# Nanobody designs against a Thermomonosporaceae ATP-binding protein

Target, an ATP-binding protein from Thermomonosporaceae: MPAVLLAPESPPLVLEPSDQAPAKARCYLTERFHELGHDDDFVGRLVVTELVTNSYKHVGVGRIVVRVFPDGCKPLTVIEVEDEGTALPVVRDEDGDAESGRGLLLMTQMVHDWGVRRLGKDGKIVWARCAR

Starting binder, a nanobody (VHH) of 124 residues: EVQLVESGGGLVKPGGSLRLSCAASGFTFSEYTTAWFRQAPGKEREFVSAISFIGVISYADSVKGRFTISRDNAKNSLYLQMNSLRAEDTAVYYCAASEVFRSKGPLRSDVDYWGQGTLVTVSS

Structure prediction before any mutation:
């Protein structure tokens, strides 16, 4: 088949920004990991929790889109969280909220790599690649 | 019109130092991941160091502890201080800009804009 098979084949999860969004993202992530044959979704659940939490807390408007798909070349699973804001992820110690700042630090230590792709004025995608 | 112009290359003895500069025009450097790559004769262009648009700094393992990247957003300029230079550091050094941040530094394919390069030769 041509390179078209590299496109995501399952529908993304579309969320409204809210304090319920991380829980919905975790349910979606677990289902996608089972579909992709993963034995363990702990790192995946940590990633979607952190990325979706950062999105609803720091952007707070528009939609949040979560995608989970295999990397085309390496035995890694890609988790993408897209939102409509230009606010970028922040790695910091939160005064009184250690989970926000520590979550990105912990994620950095547990994933293969992560990054940000800006979509101009339309938002951004924050992504991470987890080992299978 | 985007332009990246490198300067500061030259001939230096092993153990010596050089400071490279890159001046940008046509865009705001702080909104991009800005990076140095290098290409030795007969080799592929390889990542050296970057400062991302979120302020994360990364270095290739081969230069950690010897090279220091910095950026002056007011002057729209990127710098690379190269100390303890070795013959293996001989290469054309390229300034690069990318709309992408990666925790391990940008890939060549992430780069949106390249400079023309400045030659660094480390030789006795």
């Amino acid at each position: 088949m041509p390179a078209v098979l590299l496109a995501p084949e399952s529908p993304p999860l579309v969320l409204e920004p809210s304090d319920q969004a991380p829980a919905k993202a975790r349910c979606y992530l677990t289902e996608r990991f089972h579909e992709l044959g993963h034995d363990d979704d702990f790192v995946g659940r940590l990633v979607v929790t952190e990325l979706v939490t950062n999105s609803y807390k720091h952007v707070g408007v528009g939609r949040i889109v979560v995608r989970v798909f295999p990397d085309g070349c390496k035995p890694l699973t890609v988790i993408e969280v897209e939102d409509e804001g230009t606010a970028l992820p922040v790695v910091r110690d939160e005064d009184g909220d250690a989970e926000s700042g520590r979550g990105l630090l912990l994620m950095t230590q547990m994933v293969h790599d992560w990054g940000v792709r800006r979509l101009g004025k339309d938002g951004k995608i924050v992504w991470a690649r987890c080992a299978r | 019109e985007v332009q990246l112009v490198e300067s500061g290359g030259g001939l230096v003895k092993p153990g010596g130092s050089l400071r490279l500069s890159c001046a940008a025009s046509g865009f705001t450097f702080s909104e991009y991941t800005t990076a140095w790559f290098r290409q030795a004769p007969g080799k592929e262009r390889e990542f050296v160091s970057a400062i991302s648009f979120i302020g994360v700094i990364s270095y290739a393992d081969s230069v950690k502890g010897r090279f220091t990247i910095s950026r002056d957003n007011a002057k729209n300029s990127l710098y690379l201080q190269m100390n303890s230079l070795r013959a293996e550091d001989t290469a054309v050094y390229y300034c690069a800009a990318s709309e992408v941040f990666r925790s391990k530094g940008p890939l060549r394919s992430d780069v949106d804009y390249w400079g023309q390069g400045t030659l660094v030769t480390v030789s006795s």

The site on the target consists of strand residues H112 to R118 and W127, with loop residues M1, L88 and P89. It offers exposed backbone for hydrogen bonding and a mix of hydrophobic and charged side chains. Numbering is sequential along each chain and follows no antibody scheme.

In the starting binder's CDR3 loop, F101 and S103 form backbone-to-backbone hydrogen bonds with target V116 and W114, respectively. Binder R102 lies against target W127, while binder K104 meets target H112 and D113. From CDR2, F53 and I54 rest on target L88 and nearby hydrophobic residues, and in CDR1 the backbone of E31 hydrogen-bonds to target R118.

All structures and outcomes here are computational predictions, not measurements. Each design modifies the running best, which is initially the starting binder.

## 1. Positions 32 and 103

If the binder undergoes Y to F at position 32 and S to G at position 103, its complex with the target is predicted to form far less readily. Binder Y32 only grazes target R118, whereas S103 sits against target W114 and hydrogen-bonds to it through both backbone and side chain. The variant cannot be placed reliably. Glycine lacks the hydroxyl and may loosen the loop, but either replacement could contribute.

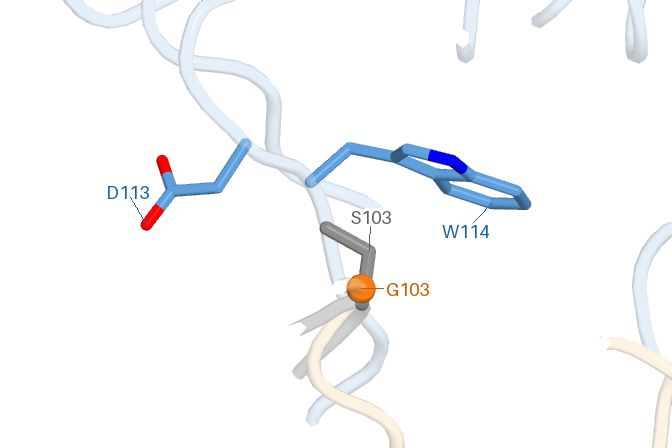
S to G at binder position 103, with the old side chain in gray, the new residue in orange, and target D113 and W114 in blue. These views use one predicted model apiece and draw its polar contacts as dashes; a bond that most other predictions lack is treated as absent in the text.

## 2. Positions 102 and 103

The variant with R to L at position 102 and S to A at position 103 is likely to bind much less avidly than the running best. It gives up both the arginine lying on target W127 and the hydroxyl bonded to the backbone of target W114. No dependable pose emerges, and the two losses cannot be weighed separately.

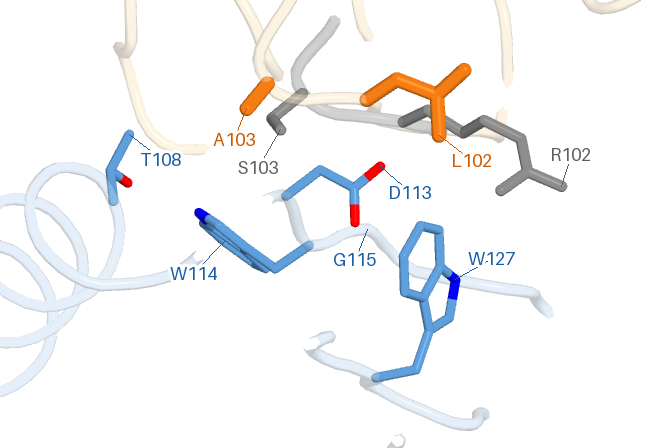
R to L at position 102 and S to A at position 103, near target D113, W114 and W127.

## 3. Positions 101 and 102

The binder with F to Y at position 101 and R to S at position 102 is a weaker predicted hit than the running best. Binder F101 covers target W114, G115 and V116, where an added hydroxyl may be hard to accommodate. Serine is probably too short to cover target W127. Both ideas are tentative, since the variant's placement is uncertain.

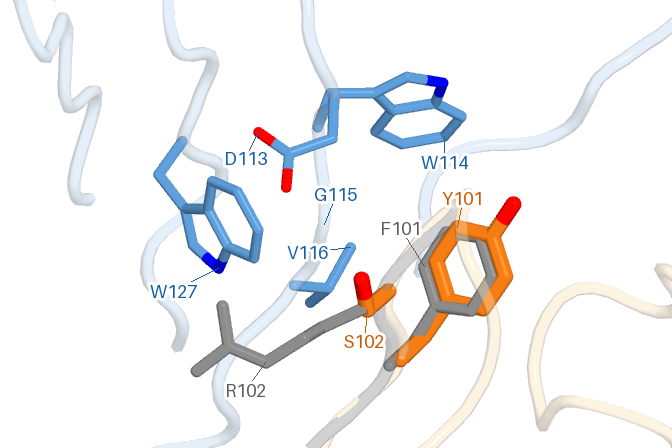
F to Y at position 101 and R to S at position 102, near target W114, G115, V116 and W127.

## 4. Positions 53 and 102

From what the model says, F to M at position 53 with R to S at position 102 likely diminishes binding greatly. A flexible chain replaces the ring resting on target L88 and V116, and target W127 again loses its arginine partner. Disturbing CDR2 and CDR3 together may account for the drop, though there is no trustworthy pose to check.

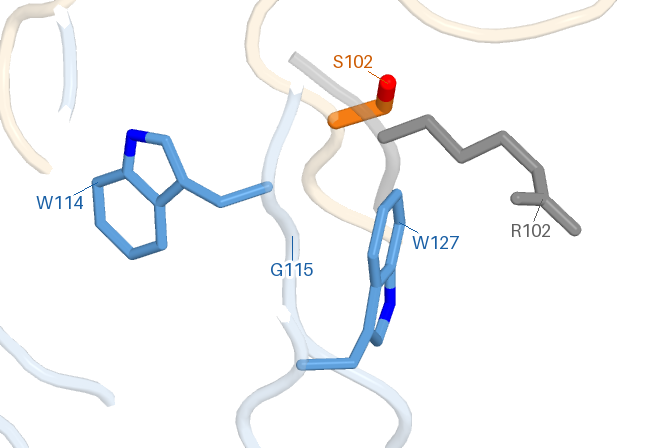
R to S at position 102, near target W114, G115 and W127.

## 5. Position 53

For F to I at position 53, the prediction is a setback. Binder I53 still meets target L88 but no longer reaches target V116, while binder I54 picks up a contact with target V91. The shorter, branched side chain seems to fit this spot less well than the ring, and its neighbor's new contact does not compensate.

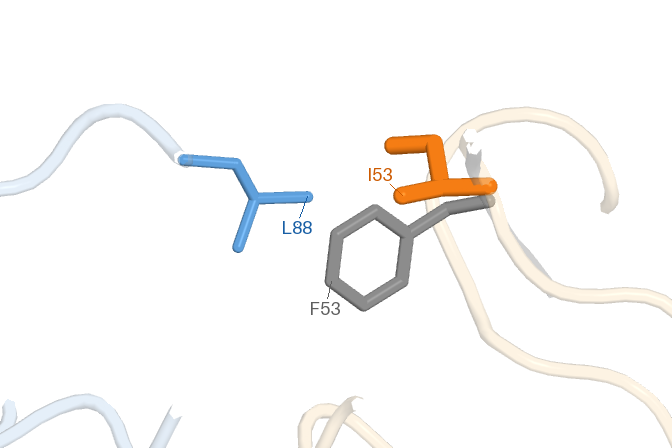
F to I at position 53 beside target L88, with the old binder laid onto the new pose.

## 6. Positions 53 and 99

Next to the running best, the variant with F to N at position 53 and E to D at position 99 is predicted to bind about equally well. Binder N53 only brushes target L88, and D99 loses the faint contacts of E99 with target V116, R117 and R118. The pose shifts, costing binder E31 its bond to target R118 and binder I54 its contact with target L88. These losses do not explain the level result, and neither replacement is kept.

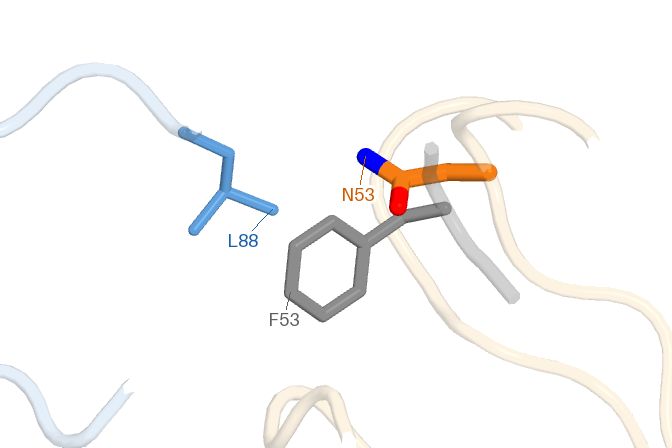
F to N at position 53 beside target L88, with the old binder superimposed on the new pose.

## 7. Positions 101 and 103

With F to Y at position 101 and S to L at position 103, the complex is expected to form far less readily. Both original residues pair with the target strand, at V116 and W114 respectively. Leucine cannot make serine's side-chain hydrogen bond and may crowd the strand. However, the variant has no reliable pose, and tyrosine may share the blame.

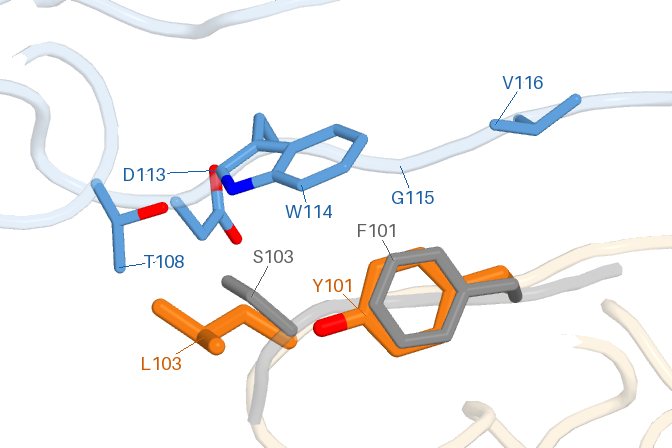
F to Y at position 101 and S to L at position 103, near target W114, G115 and V116.

## 8. Positions 31 and 102

The variant with E to L at position 31 and R to L at position 102 is likely to bind far less avidly than the running best. Binder E31 bonds to target R118 through its backbone, which leucine could also do. That casts suspicion on position 102, where leucine cannot offer target W127 a cation–π interaction. Without a credible pose, this remains an inference.

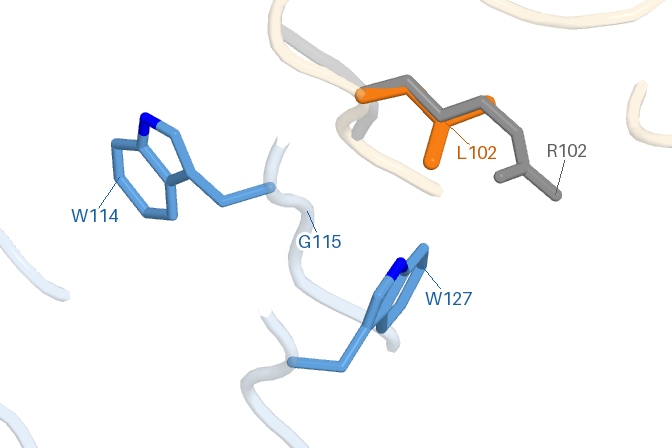
R to L at position 102, near target W114, G115 and W127.

## 9. Positions 100 and 102

The binder with V to T at position 100 and R to S at position 102 is modelled as a weaker hit than the running best. Binder V100 makes only marginal contact with target V116, and threonine keeps its shape while adding polarity. Removing the arginine from target W127 looks like the larger change, but the new contacts are unresolved.

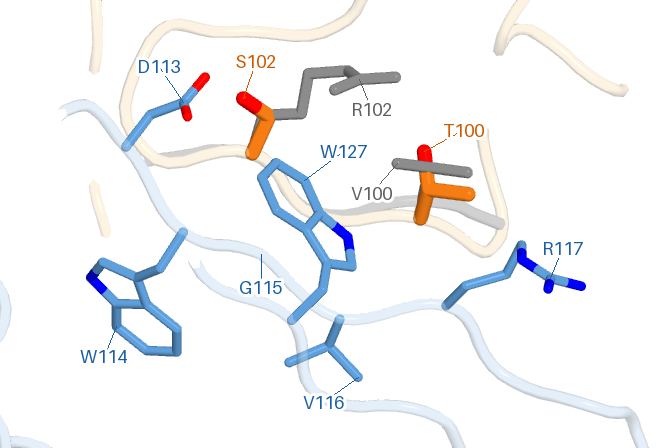
V to T at position 100 and R to S at position 102, near target V116, R117 and W127.

## 10. Positions 54 and 102

According to the model, I to T at position 54 with R to K at position 102 likely diminishes binding sharply. Threonine brings a hydroxyl where isoleucine sits against target L88 and W114. Lysine keeps the positive charge but lacks arginine's flat guanidinium group, which suits a ring like that of target W127. No convincing pose is found, and either change could be responsible.

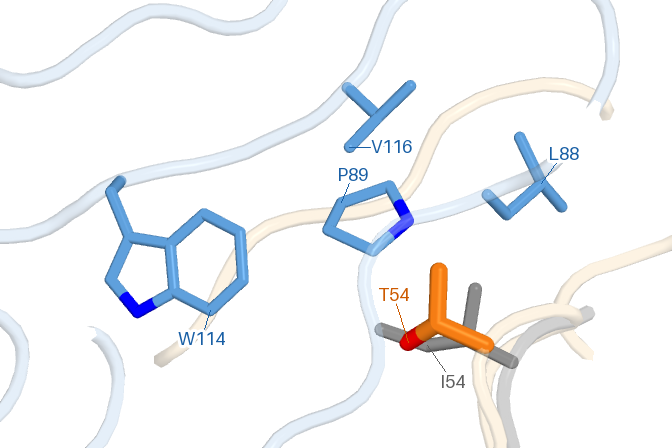
I to T at position 54, near target L88, P89, W114 and V116.

## 11. Position 99

For E to L at position 99, the prediction is a large improvement. Binder E99 merely skims target V116, R117 and R118, but L99 lies against R118 and forms a backbone-to-backbone hydrogen bond with it, extending CDR3's pairing along the strand.

Glutamate might seem the natural partner for two arginines. Yet arginine also has a hydrocarbon stem, and leucine plausibly settles against it and lets the backbones meet without burying a charge. This design becomes the running best.

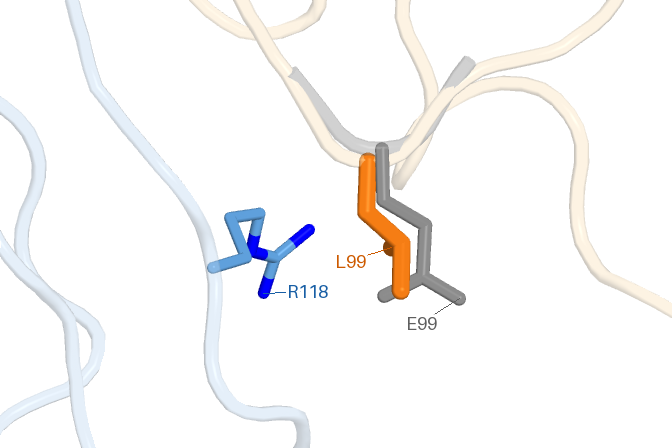
E to L at position 99, beside target R118.

## 12. Positions 102 and 103

Next to the running best, the variant with R to N at position 102 and S to G at position 103 is predicted to bind far worse. Binder N102 rests on target D113 instead of W127, and G103 loses the hydrogen bonds to target W114, only grazing target T108.

The pose shifts as well. Binder E31 loses its bond to target R118, binder F53 trades target V116 and R118 for V91 and W114, and binder I54 also reaches V91. This suggests that R102 and S103, as a pair, help hold the whole binder in register.

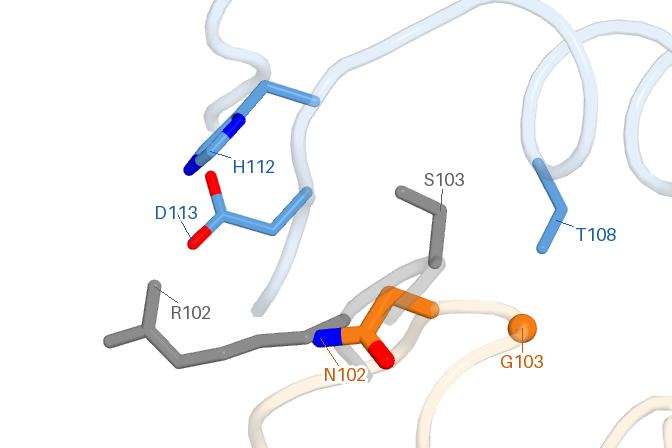
R to N at position 102 and S to G at position 103 near target T108, H112 and D113, with the old binder laid onto the new pose.

## 13. Positions 99 and 103

If the binder undergoes L to H at position 99 and S to T at position 103, the complex is predicted to form less readily. Binder T103 preserves serine's interactions with target W114. Binder H99 keeps the backbone bond to target R118 but loses the packing against it. That loss is the more visible explanation, although a cost from threonine's extra methyl group cannot be excluded.

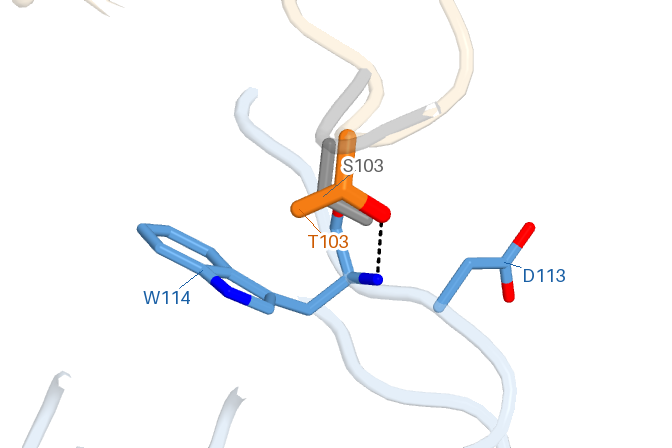
S to T at position 103, beside target D113 and W114.

## 14. Positions 29 and 108

The variant with F to L at position 29 and R to I at position 108 is expected to bind more avidly than the running best. Neither binder position has a steady contact with the target before or after, so contacts do not explain the gain. An indirect effect on the shape of CDR1 or CDR3 is possible. Both replacements join L99 in the new running best.

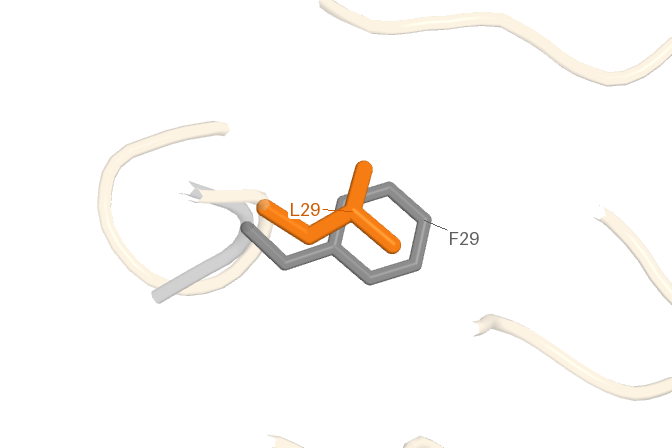
F to L at position 29, with no target residue close enough to draw.

## 15. Positions 58 and 106

The binder with S to T at position 58 and P to L at position 106 is a comparable predicted hit to the running best. Old and new residues alike make no lasting contact with the target, which may be why they are tolerated. Neither replacement is carried forward.

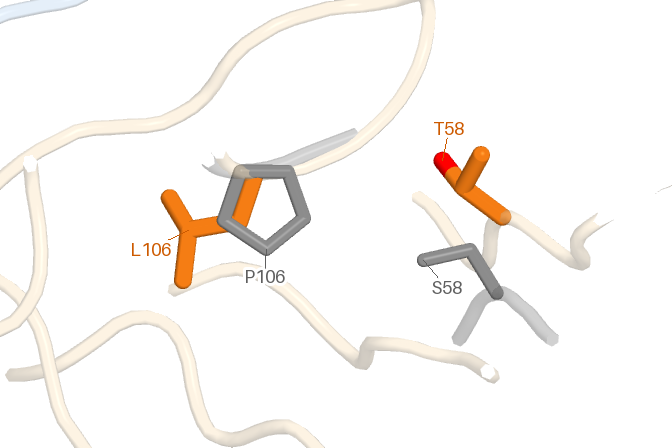
S to T at position 58 and P to L at position 106, with no target residue close enough to draw.

## 16. Position 99

From what the model says, L to D at position 99 likely diminishes binding greatly. Binder D99 loses both the backbone bond and the packing with target R118, leaving only a glancing contact. Like the original glutamate, it suggests that opposite charge is no substitute for a close nonpolar fit here. The running best keeps L99.

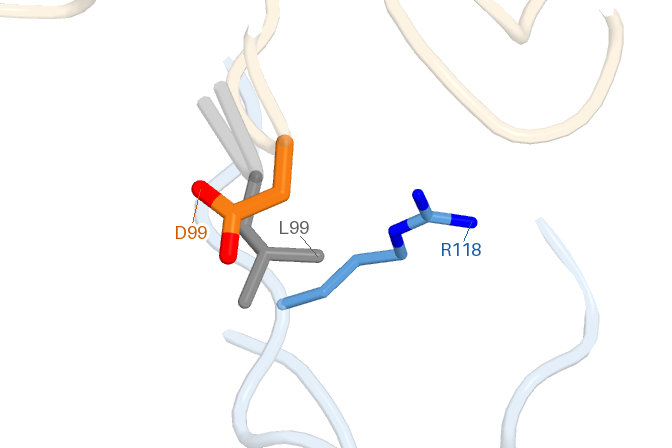
L to D at position 99, beside target R118.

## 17. Positions 100 and 102

For V to G at position 100 with R to F at position 102, the prediction is a large setback. In the running best, binder V100 leans on target R117 and binder R102 on target W127. Glycine removes a side chain and may slacken the paired segment, while phenylalanine offers a flat face without the charge. The variant's pose is too uncertain to separate these effects.

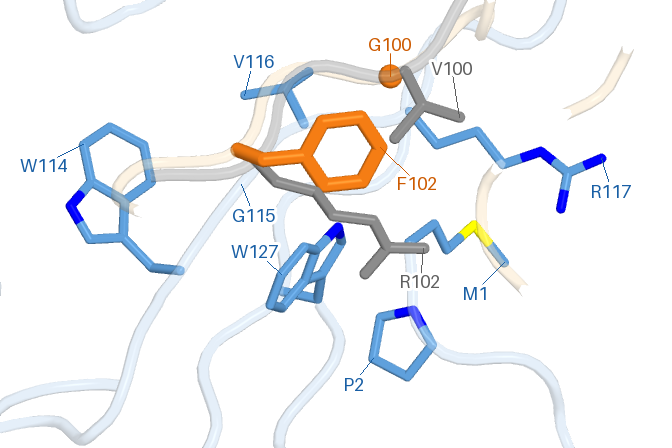
V to G at position 100 and R to F at position 102, near target M1, V116, R117 and W127.

## 18. Position 56

Next to the running best, the variant with V to I at position 56 is predicted to bind about equally well. Binder V56 has no consistent partner, while the longer I56 reaches target V91. This added contact at the edge of the site brings no clear benefit, and the replacement is not kept.

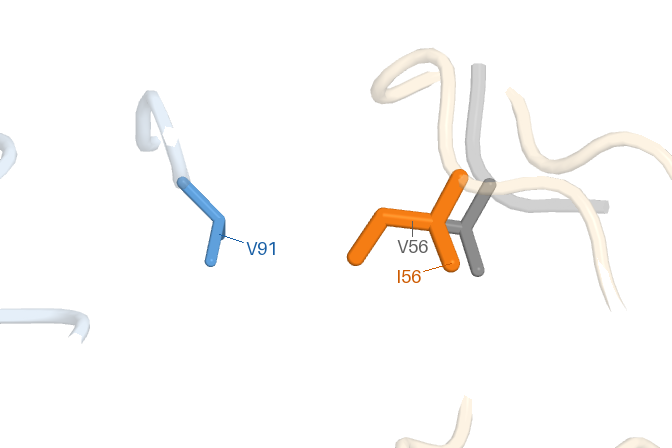
V to I at position 56, beside target V91.

## The overall best design

Design 14 is the overall best and is predicted to bind far better than the start, with a confidently modelled interface. It carries F to L at position 29, E to L at position 99 and R to I at position 108.

Final sequence: EVQLVESGGGLVKPGGSLRLSCAASGFTLSEYTTAWFRQAPGKEREFVSAISFIGVISYADSVKGRFTISRDNAKNSLYLQMNSLRAEDTAVYYCAASLVFRSKGPLISDVDYWGQGTLVTVSS

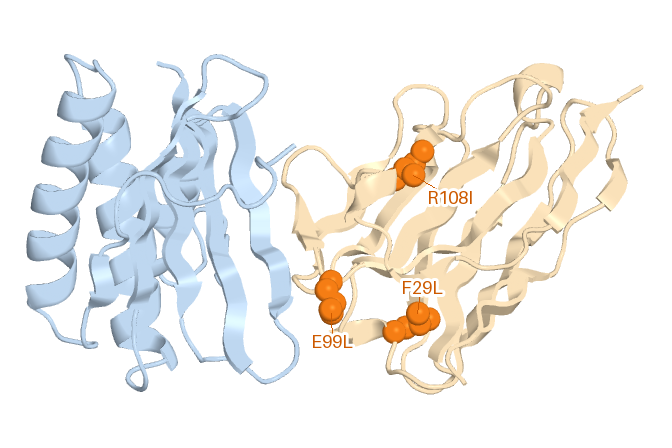
The whole final complex, with the target in pale blue, the binder in pale orange and the side chains that differ from the start as orange spheres.

## What this target wants

The predictions favor a CDR3 that pairs with the target strand, with binder positions 99, 101 and 103 bonding backbone to backbone with target R118, V116 and W114. The clearest preference is for leucine at 99, where acidic residues fare much worse despite the nearby arginines.

The favored loop also keeps V100 against target R117, an aromatic F101 across the strand, R102 on target W127, a small hydroxyl side chain at 103 and the untested K104 against target D113. Every design that alters binder positions 100 to 103 is predicted to be weaker, though none isolates a single replacement.

In CDR2, the predictions favor keeping hydrophobic F53 and I54 over target L88, with the caveat that N53 paired with D99 holds level with the start. In CDR1, E31 contributes through its backbone. Binder L29 and I108 are favored as a pair, for no evident structural reason.

On this evidence, avoid acids at 99, isoleucine at 53 and replacements within positions 100 to 103, and do not expect a new contact with target V91 to help by itself.